# Shaping a nanobody interface for a Rothia DUF4926 protein

The target is a DUF4926 domain-containing protein from Rothia.

Target sequence: MQYSLLEVVQLQQDFPNLSLFRGSTGTIVDTYMDPHEAYEVEFCDDRGVTIALLTLRPEQLRSISNL

Starting nanobody, numbered sequentially along the chain: QVQLVETGGGLVQPGGSLRLSCTASGFTISNFYMRWVRQAPGKGLEWLSGIRRSSGGATYADSVKGRFTISRDNAKNTLYLQMNSLQPDDTAVYFCAALGRIDPDNPEDQKLKDYWGQGTQVTVSS

Modelled complex:
């Protein structure tokens, strides 16, 4: 698995309909390997209020630790 | 109509225990990311615990790990939080929350489904 549960990651693409953009940070809340590697990522605002929970592929994310 | 109802809050002495319950109606909790969040007086929201949709495995914030246990009973459509070794710092309003997935590639399901209960007060005091 490229990303771990509770890891904070960044989006690598925009989702304008959801008001989420490249660089938006989210937290890994679930992981899948089958049928392919995927992650459920919770995005929150500055107050901790959830904006969205997306199912994303690893190429749609990047690690914050690479900063 | 979608609803989450928390019960089990109250006044407890330091070192005590409480079990919170959260019963959902209008949706099936096993299809949602279920979590507990609290808000202490004068503070923002603090995520405490979540239960994985896929396996039902639990995750915890460091502040409650080892003291709190999240669980669910899918047959009763109910989420639980067992809270042990309570301290005054645990005083807060506790919320049950349900978060639905959005598939960004599915144009029919772009609406955020983030359902919250009204909260239940937990007060830890001598």
């Amino acid at each position: 698995m490229q990303y771990s549960l509770l890891e904070v990651v960044q989006l690598q693409q925009d989702f304008p309909n959801l008001s989420l953009f490249r660089g938006s940070t989210g937290t890994i809340v679930d992981t899948y390997m089958d049928p392919h590697e995927a992650y459920e990522v919770e995005f929150c605002d500055d107050r901790g209020v959830t904006i969205a929970l997306l199912t994303l592929r690893p190429e749609q994310l990047r690690s914050i630790s690479n900063l | 109509q979608v609803q989450l109802v928390e019960t089990g809050g109250g006044l407890v002495q330091p070192g005590g225990s409480l079990r919170l319950s959260c019963t959902a109606s209008g949706f099936t909790i096993s299809n949602f990311y279920m979590r507990w969040v609290r808000q202490a007086p004068g503070k923002g929201l603090e995520w405490l615990s979540g239960i994985r949709r896929s396996s039902g495995g639990a995750t915890y914030a460091d502040s409650v790990k080892g003291r709190f246990t999240i669980s669910r009973d899918n047959a009763k459509n109910t989420l639980y939080l067992q809270m042990n070794s309570l301290q005054p710092d645990d005083t807060a309003v506790y919320f049950c929350a349900a978060l639905g997935r959005i598939d960004p590639d599915n144009p029919e399901d772009q609406k955020l489904k983030d359902y919250w209960g009204q909260g239940t007060q937990v007060t830890v005091s001598s």

All structures here are computed, so every effect on binding is a prediction rather than a measurement.

## CDR2 and CDR3 along the target's strands

The first variant, Ser54→His + Ile102→Val, is predicted to stabilize the complex and becomes the incumbent, the design on which further edits are made and judged. In CDR2, His54 still hydrogen-bonds to target Asp30, but lacks serine's backbone hydrogen bond to that residue and its packing against target Tyr32. In CDR3, the smaller Val102 keeps the contacts with target Leu18 and Leu54, and its backbone now pairs with target Thr55 as well as Leu53. Elsewhere, binder Arg52 gains a salt bridge to target Glu42, while binder Leu99 loses contact with target Leu53. The longer backbone pairing may explain the gain, but neither edit is tested alone.

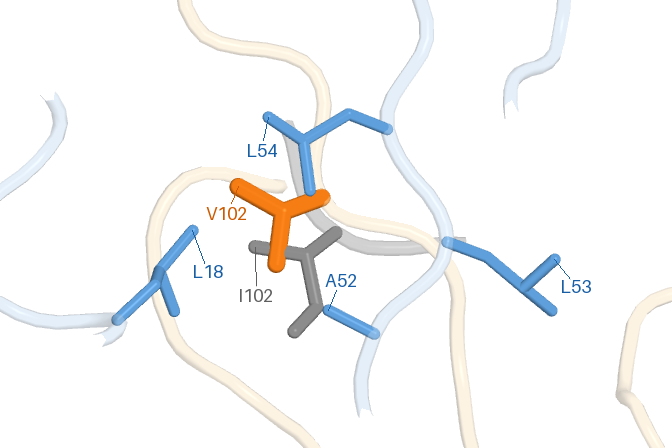
Ile102→Val beside target Leu18, Leu53 and Leu54, with the old side chain gray, the new one orange and target residues blue. Dashes in these pictures mark polar contacts in a single prediction; a bond that most other predictions lack is treated as absent in the text.

Arg101→Tyr + Val102→Trp is predicted to destabilize the complex severely. In the incumbent, Arg101 rests against target Leu53, and Val102 supplies the backbone pairing. The variant cannot be placed reliably on the target, so its contacts are unknown. Adjacent aromatic rings may be too bulky where the backbones must approach closely.

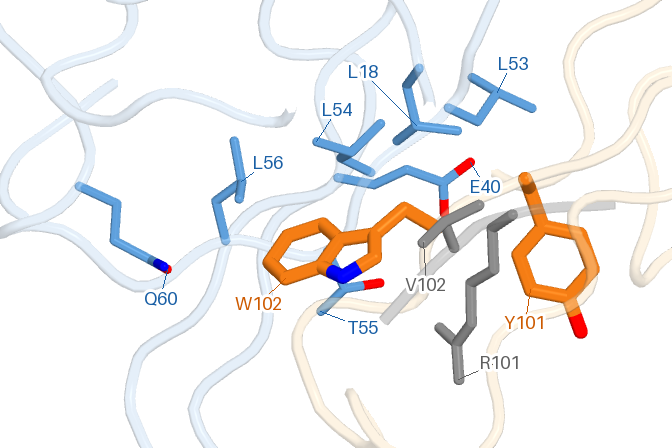
Arg101→Tyr + Val102→Trp overlaid on the incumbent's pose, near target Leu18, Glu40 and Leu53 through Leu56.

A large predicted destabilization also follows Arg52→Gly + Asp103→Thr. Arg52 had formed the salt bridge to target Glu42, and CDR3 residue Asp103 had leaned on target Thr55. No dependable binding arrangement emerges. Glycine removes the charge and may loosen CDR2, although the threonine could share the blame.

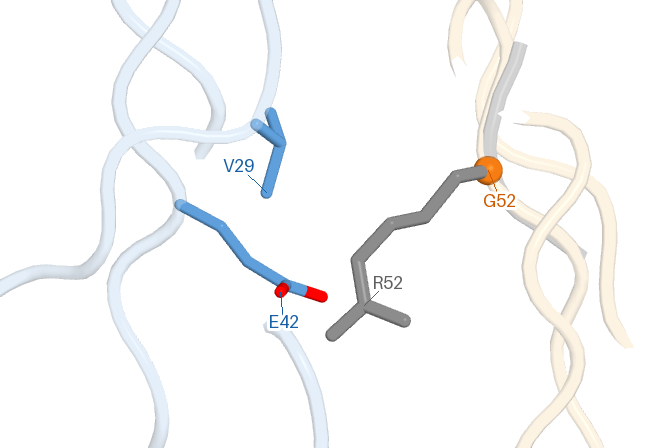
Arg52→Gly superimposed on the incumbent's pose, with target Val29 and Glu42.

Arg101→Val is predicted to stabilize the complex and is carried forward. Where arginine packed only against target Leu53, valine meets Leu53, Leu54 and Thr55. Its short, β-branched side chain favors an extended backbone, which probably suits a loop segment lying alongside a target strand.

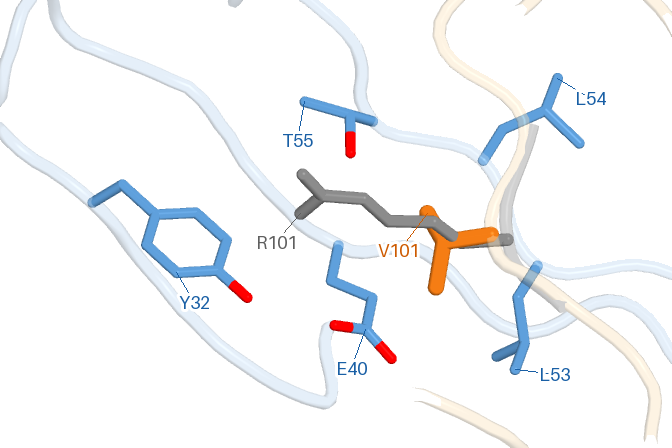
Arg101→Val among target Tyr32, Glu40, Leu53, Leu54 and Thr55.

With Arg52→Tyr + Ser55→Asn + Lys111→Glu, the prediction is again a more stable complex, and all three edits enter the incumbent. Tyr52 retains the contact with target Val29 and replaces the salt bridge to Glu42 with packing and a hydrogen bond. Asn55 hydrogen-bonds to the backbone of target Val29, whereas serine had no steady partner. CDR3 position 111 makes no lasting contact before or after. The CDR2 contacts offer the most direct explanation, though the contributions cannot be separated.

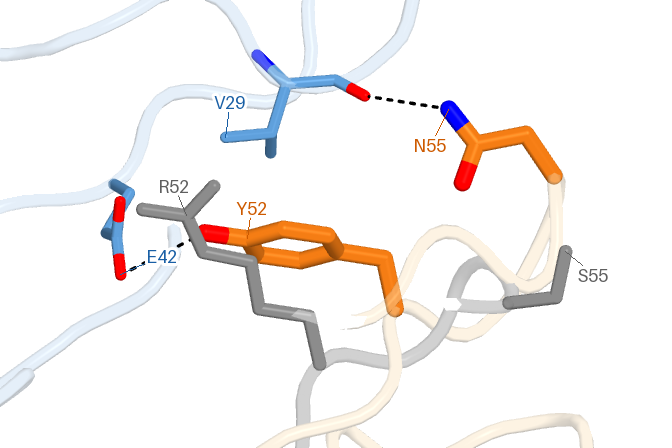
Arg52→Tyr + Ser55→Asn next to target Val29 and Glu42.

## The target's acidic patch and neighboring leucines

Arg53→Phe is predicted to destabilize the complex sharply. This CDR2 arginine lies against target Glu40 and forms a salt bridge with it. Phenylalanine offers a carboxylate neither a positive charge nor a hydrogen-bond donor, and the variant's position on the target becomes uncertain. Because the edit stands alone, it suggests that this charge pair is an important anchor.

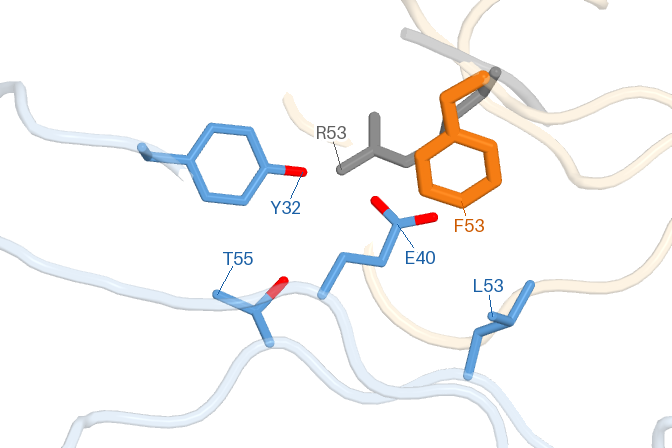
Arg53→Phe laid over the incumbent's pose, with target Tyr32, Glu40, Leu53 and Thr55.

Val101→Trp, too, is expected to destabilize the complex greatly. Valine fits against target Leu53 and Leu54, while the tryptophan variant finds no convincing fit. Both side chains are hydrophobic, so size and shape are the likelier problem.

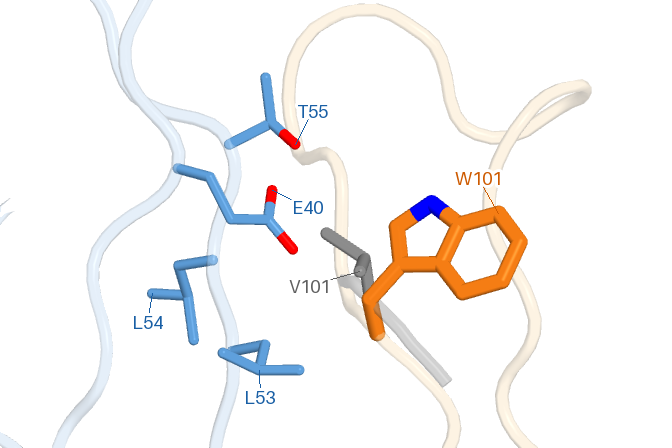
Val101→Trp beside target Glu40, Leu53, Leu54 and Thr55.

For His54→Arg + Val101→Arg + Val102→Ile, the prediction is a strongly destabilized complex. Arg54 keeps histidine's packing against target Asp30 and Tyr32, but trades the incumbent's hydrogen bond to Tyr32 for a salt bridge with Asp30 and a hydrogen bond to the Thr31 backbone. Arg101 keeps target Leu53, loses Leu54 and hydrogen-bonds to Thr55. Ile102 reproduces valine's contacts. These changes do not readily explain so large a loss, although undoing the favorable edit at 101 probably contributes. Added polar contacts need not improve a design, since polar groups must shed water to make them.

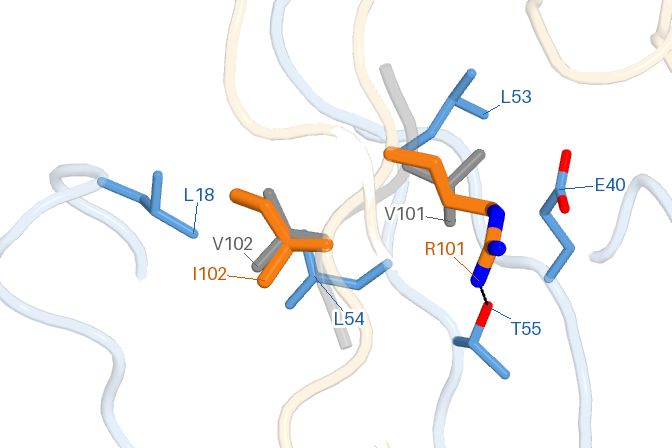
Val101→Arg + Val102→Ile with target Leu18, Glu40, Leu53, Leu54 and Thr55.

Tyr52→Trp + Asn55→Gln + Leu112→Lys is predicted to destabilize the complex markedly. Trp52 still meets target Val29 but loses both the packing and the hydrogen bond with Glu42. Gln55, one methylene longer than asparagine, gives up the bond to the Val29 backbone and only grazes target Asp30. In CDR3, Leu112 had brushed target Leu18, Ile51 and Ala52, whereas lysine hydrogen-bonds to the Ile51 backbone. Binder Val101 also gains contact with target Thr55. The CDR2 losses plausibly outweigh these additions.

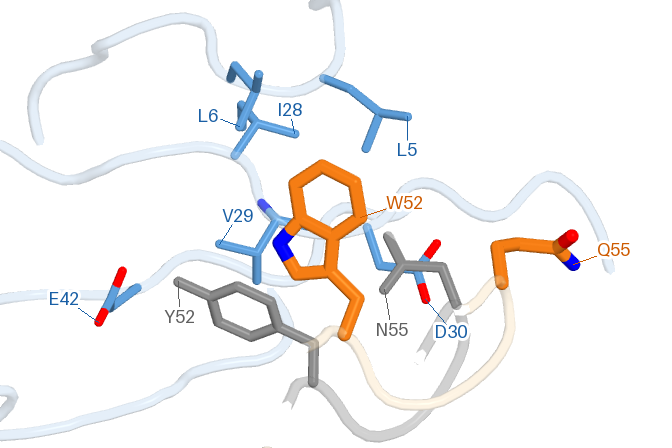
Tyr52→Trp + Asn55→Gln near target Val29, Asp30 and Glu42.

## CDR1 and CDR3 facing target Thr50 through Arg57

Tyr33→Trp brings a large predicted destabilization. In the incumbent, this CDR1 tyrosine sits against target Thr50 and Leu53. With tryptophan, the nanobody has no well-defined placement, perhaps because the fused rings do not fit the space that tyrosine occupies.

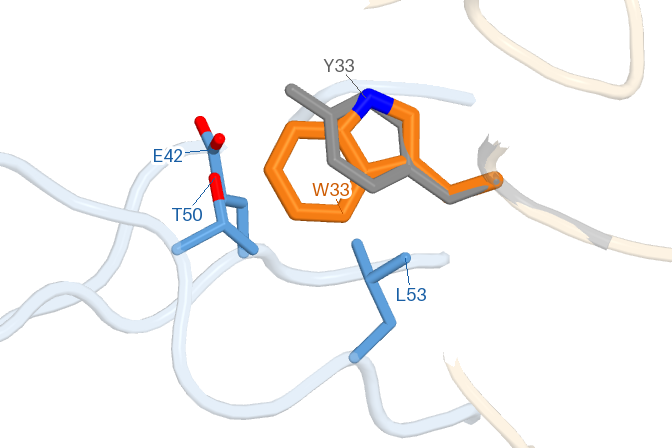
Tyr33→Trp overlaid on the incumbent's pose, beside target Glu42, Thr50 and Leu53.

Asp105→Pro is likewise predicted to destabilize the complex severely. Asp105, in CDR3, forms a salt bridge with Arg57 in a target loop. Proline removes the charge and restricts the backbone, and either change could explain why no reliable complex is modeled.

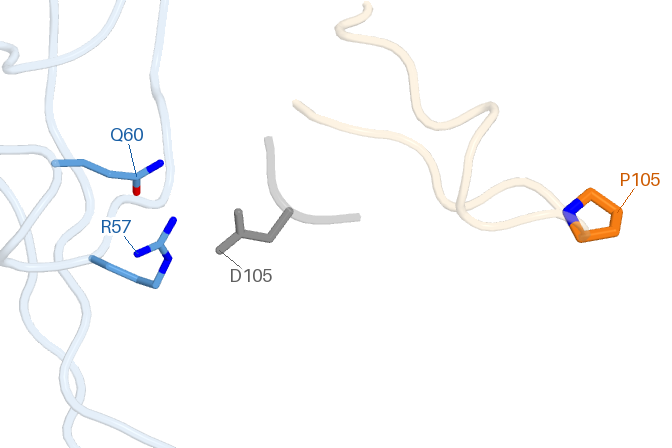
Asp105→Pro placed on the incumbent's pose, with target Arg57 and Gln60.

The complex is expected to be far less stable with Leu99→Phe. The CDR3 leucine contacts target Ala52, while the phenylalanine variant yields no trustworthy contacts. A rigid ring may be hard to accommodate so close to the target strand.

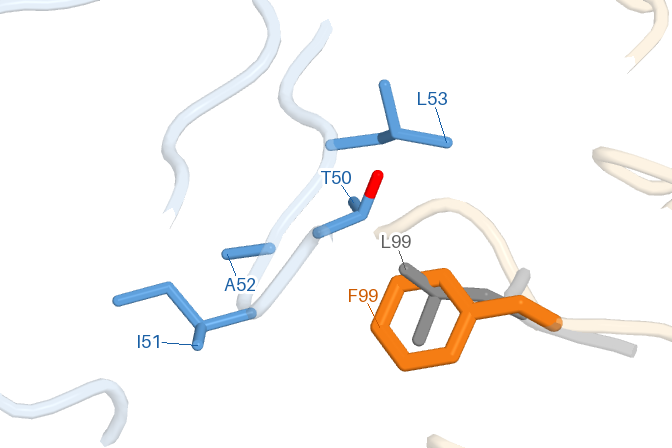
Leu99→Phe alongside target Thr50, Ile51, Ala52 and Leu53.

Tyr52→Arg + Leu99→Tyr is also predicted to destabilize the complex heavily. The incumbent sets Tyr52 against target Val29 and Glu42, and Leu99 against target Ala52, but the variant's binding geometry is unresolved. Earlier incumbents accommodated arginine at 52, and phenylalanine alone was harmful at 99. Suspicion therefore falls on the new ring, though the reversion may add to the cost.

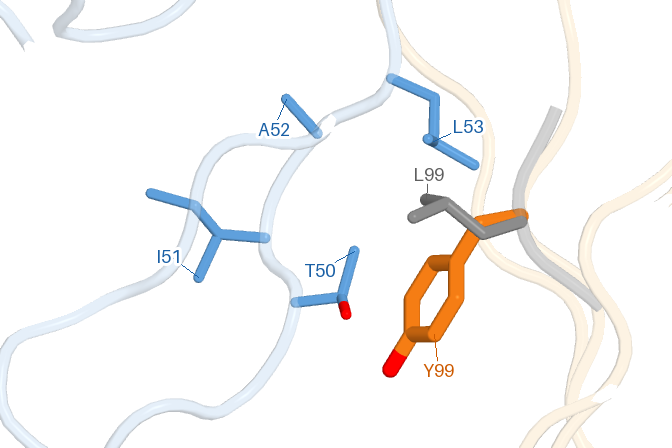
Leu99→Tyr superimposed on the incumbent's pose, near target Thr50 through Leu53.

Tyr33→Asn is predicted to destabilize the complex by a wide margin. The small amide probably cannot replace the ring's packing against target Thr50 and Leu53, and the variant settles into no clear pose. Both a larger and a smaller residue thus fare poorly here, which suggests a close match to tyrosine's shape.

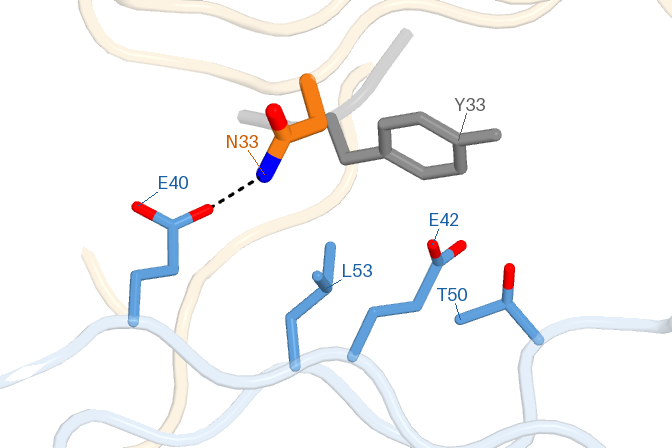
Tyr33→Asn with target Glu40, Glu42, Thr50 and Leu53.

Leu99→Met is predicted to stabilize the complex and joins the incumbent. Leucine reached only target Ala52, whereas methionine lies along Thr50, Ile51, Ala52 and Leu53. Its flexible, unbranched chain can apparently follow this surface in a way that branched leucine and the rigid aromatics cannot.

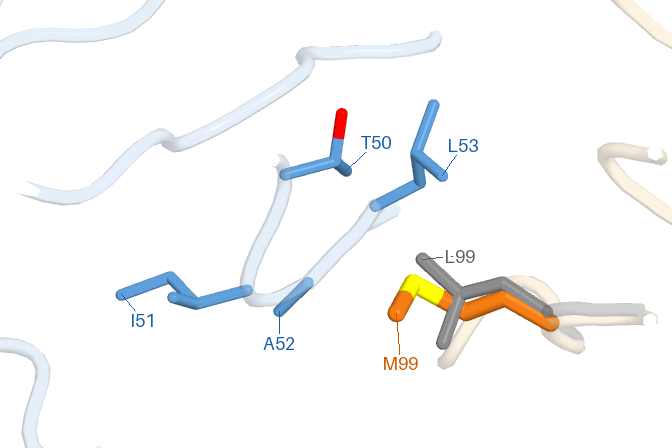
Leu99→Met beside target Thr50, Ile51, Ala52 and Leu53.

## The strand contacts and their rim

Asn31→Asp + Gly100→Ser + Leu112→Thr gives a predicted stabilization and becomes the incumbent. Position 31, in CDR1, has no steady target contact with either residue. In CDR3, position 100 still just skims target Leu53, and position 112 remains in light contact with target Leu18, Ile51 and Ala52. Elsewhere, binder Arg53 gains a hydrogen bond to target Thr55, while binder Met99 and Asp103 lose their packing against target Leu53 and Thr55, respectively. The contacts do not clearly account for the improvement.

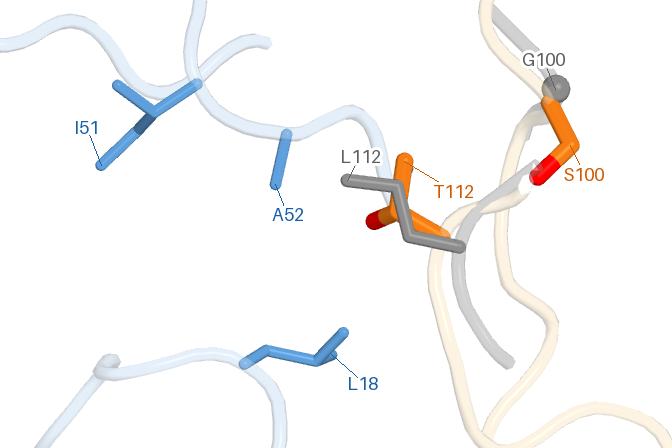
Gly100→Ser + Leu112→Thr with target Leu18, Ile51 and Ala52.

Tyr33→Ile + Asn55→His + Val101→Lys is predicted to destabilize the complex greatly. In the incumbent, Tyr33 covers target Thr50 and Leu53, Asn55 bonds to the target's Val29 backbone and touches Asp30, and Val101 meets target Glu40, Leu53 and Leu54. With every CDR altered, no credible arrangement remains. No single edit can be blamed, but the result agrees with the earlier preferences for tyrosine at 33 and a compact residue at 101.

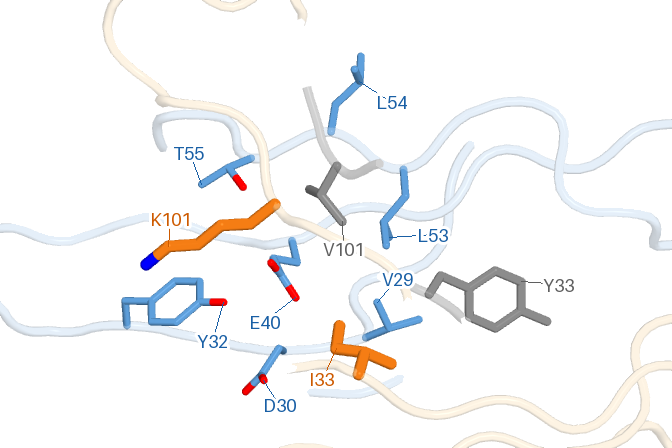
Tyr33→Ile + Val101→Lys among target Val29, Tyr32, Glu40, Leu53 and Leu54.

Asp103→Glu leaves the predicted stability essentially unchanged and is not carried forward. Either acid makes only glancing contact with target Thr55, so the extra methylene seems to add little. Binder Met99 regains its contact with target Leu53, without an evident net benefit.

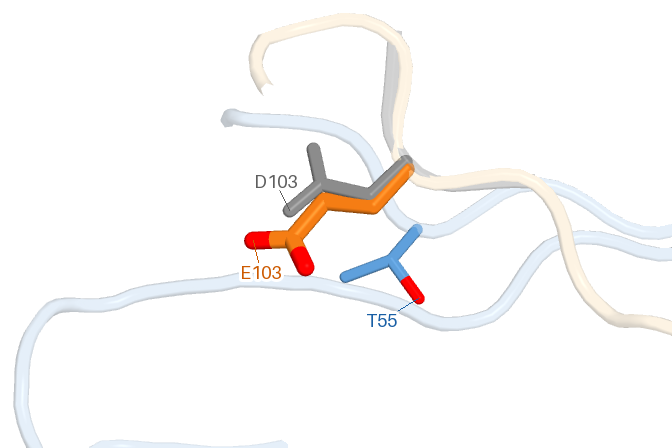
Asp103→Glu next to target Thr55.

## The interface as a whole

The best design carries Asn31→Asp + Arg52→Tyr + Ser54→His + Ser55→Asn + Leu99→Met + Gly100→Ser + Arg101→Val + Ile102→Val + Lys111→Glu + Leu112→Thr. It is predicted to form a far more stable complex than the starting nanobody, and its interface is modeled with confidence.

Final sequence: QVQLVETGGGLVQPGGSLRLSCTASGFTISDFYMRWVRQAPGKGLEWLSGIYRHNGGATYADSVKGRFTISRDNAKNTLYLQMNSLQPDDTAVYFCAAMSVVDPDNPEDQETKDYWGQGTQVTVSS

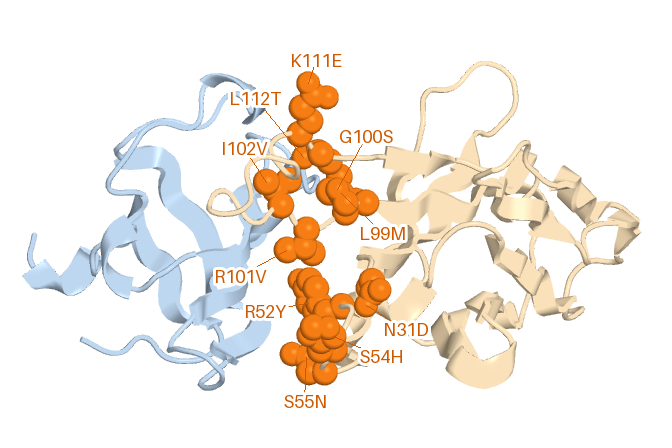
The whole final complex, with the target pale blue, the binder pale orange and side chains that differ from the start as orange spheres.

In CDR3, the predictions favor nonpolar side chains of modest size along the target strand: flexible Met99 against target Thr50 through Ala52, compact Val101 against target Leu53 and Leu54, and Val102 touching target Leu18 while its backbone pairs with Leu53 and Thr55. Binder Pro104, never varied, adds packing against target Phe15, Leu54 and Leu56. In CDR1, they favor keeping Tyr33 over target Thr50 and Leu53.

Around this core, the predictions favor matched polar partners, especially binder Arg53 for target Glu40 and binder Asp105 for target Arg57. Binder Tyr52, His54 and Asn55 hydrogen-bond to target Glu42, Tyr32 and the Val29 backbone, respectively, although their support comes only from combined edits. The changes to avoid, according to these models, are aromatic rings at 99, bulky or long charged residues at 101, replacement of Tyr33, and loss of the salt bridges at 53 and 105.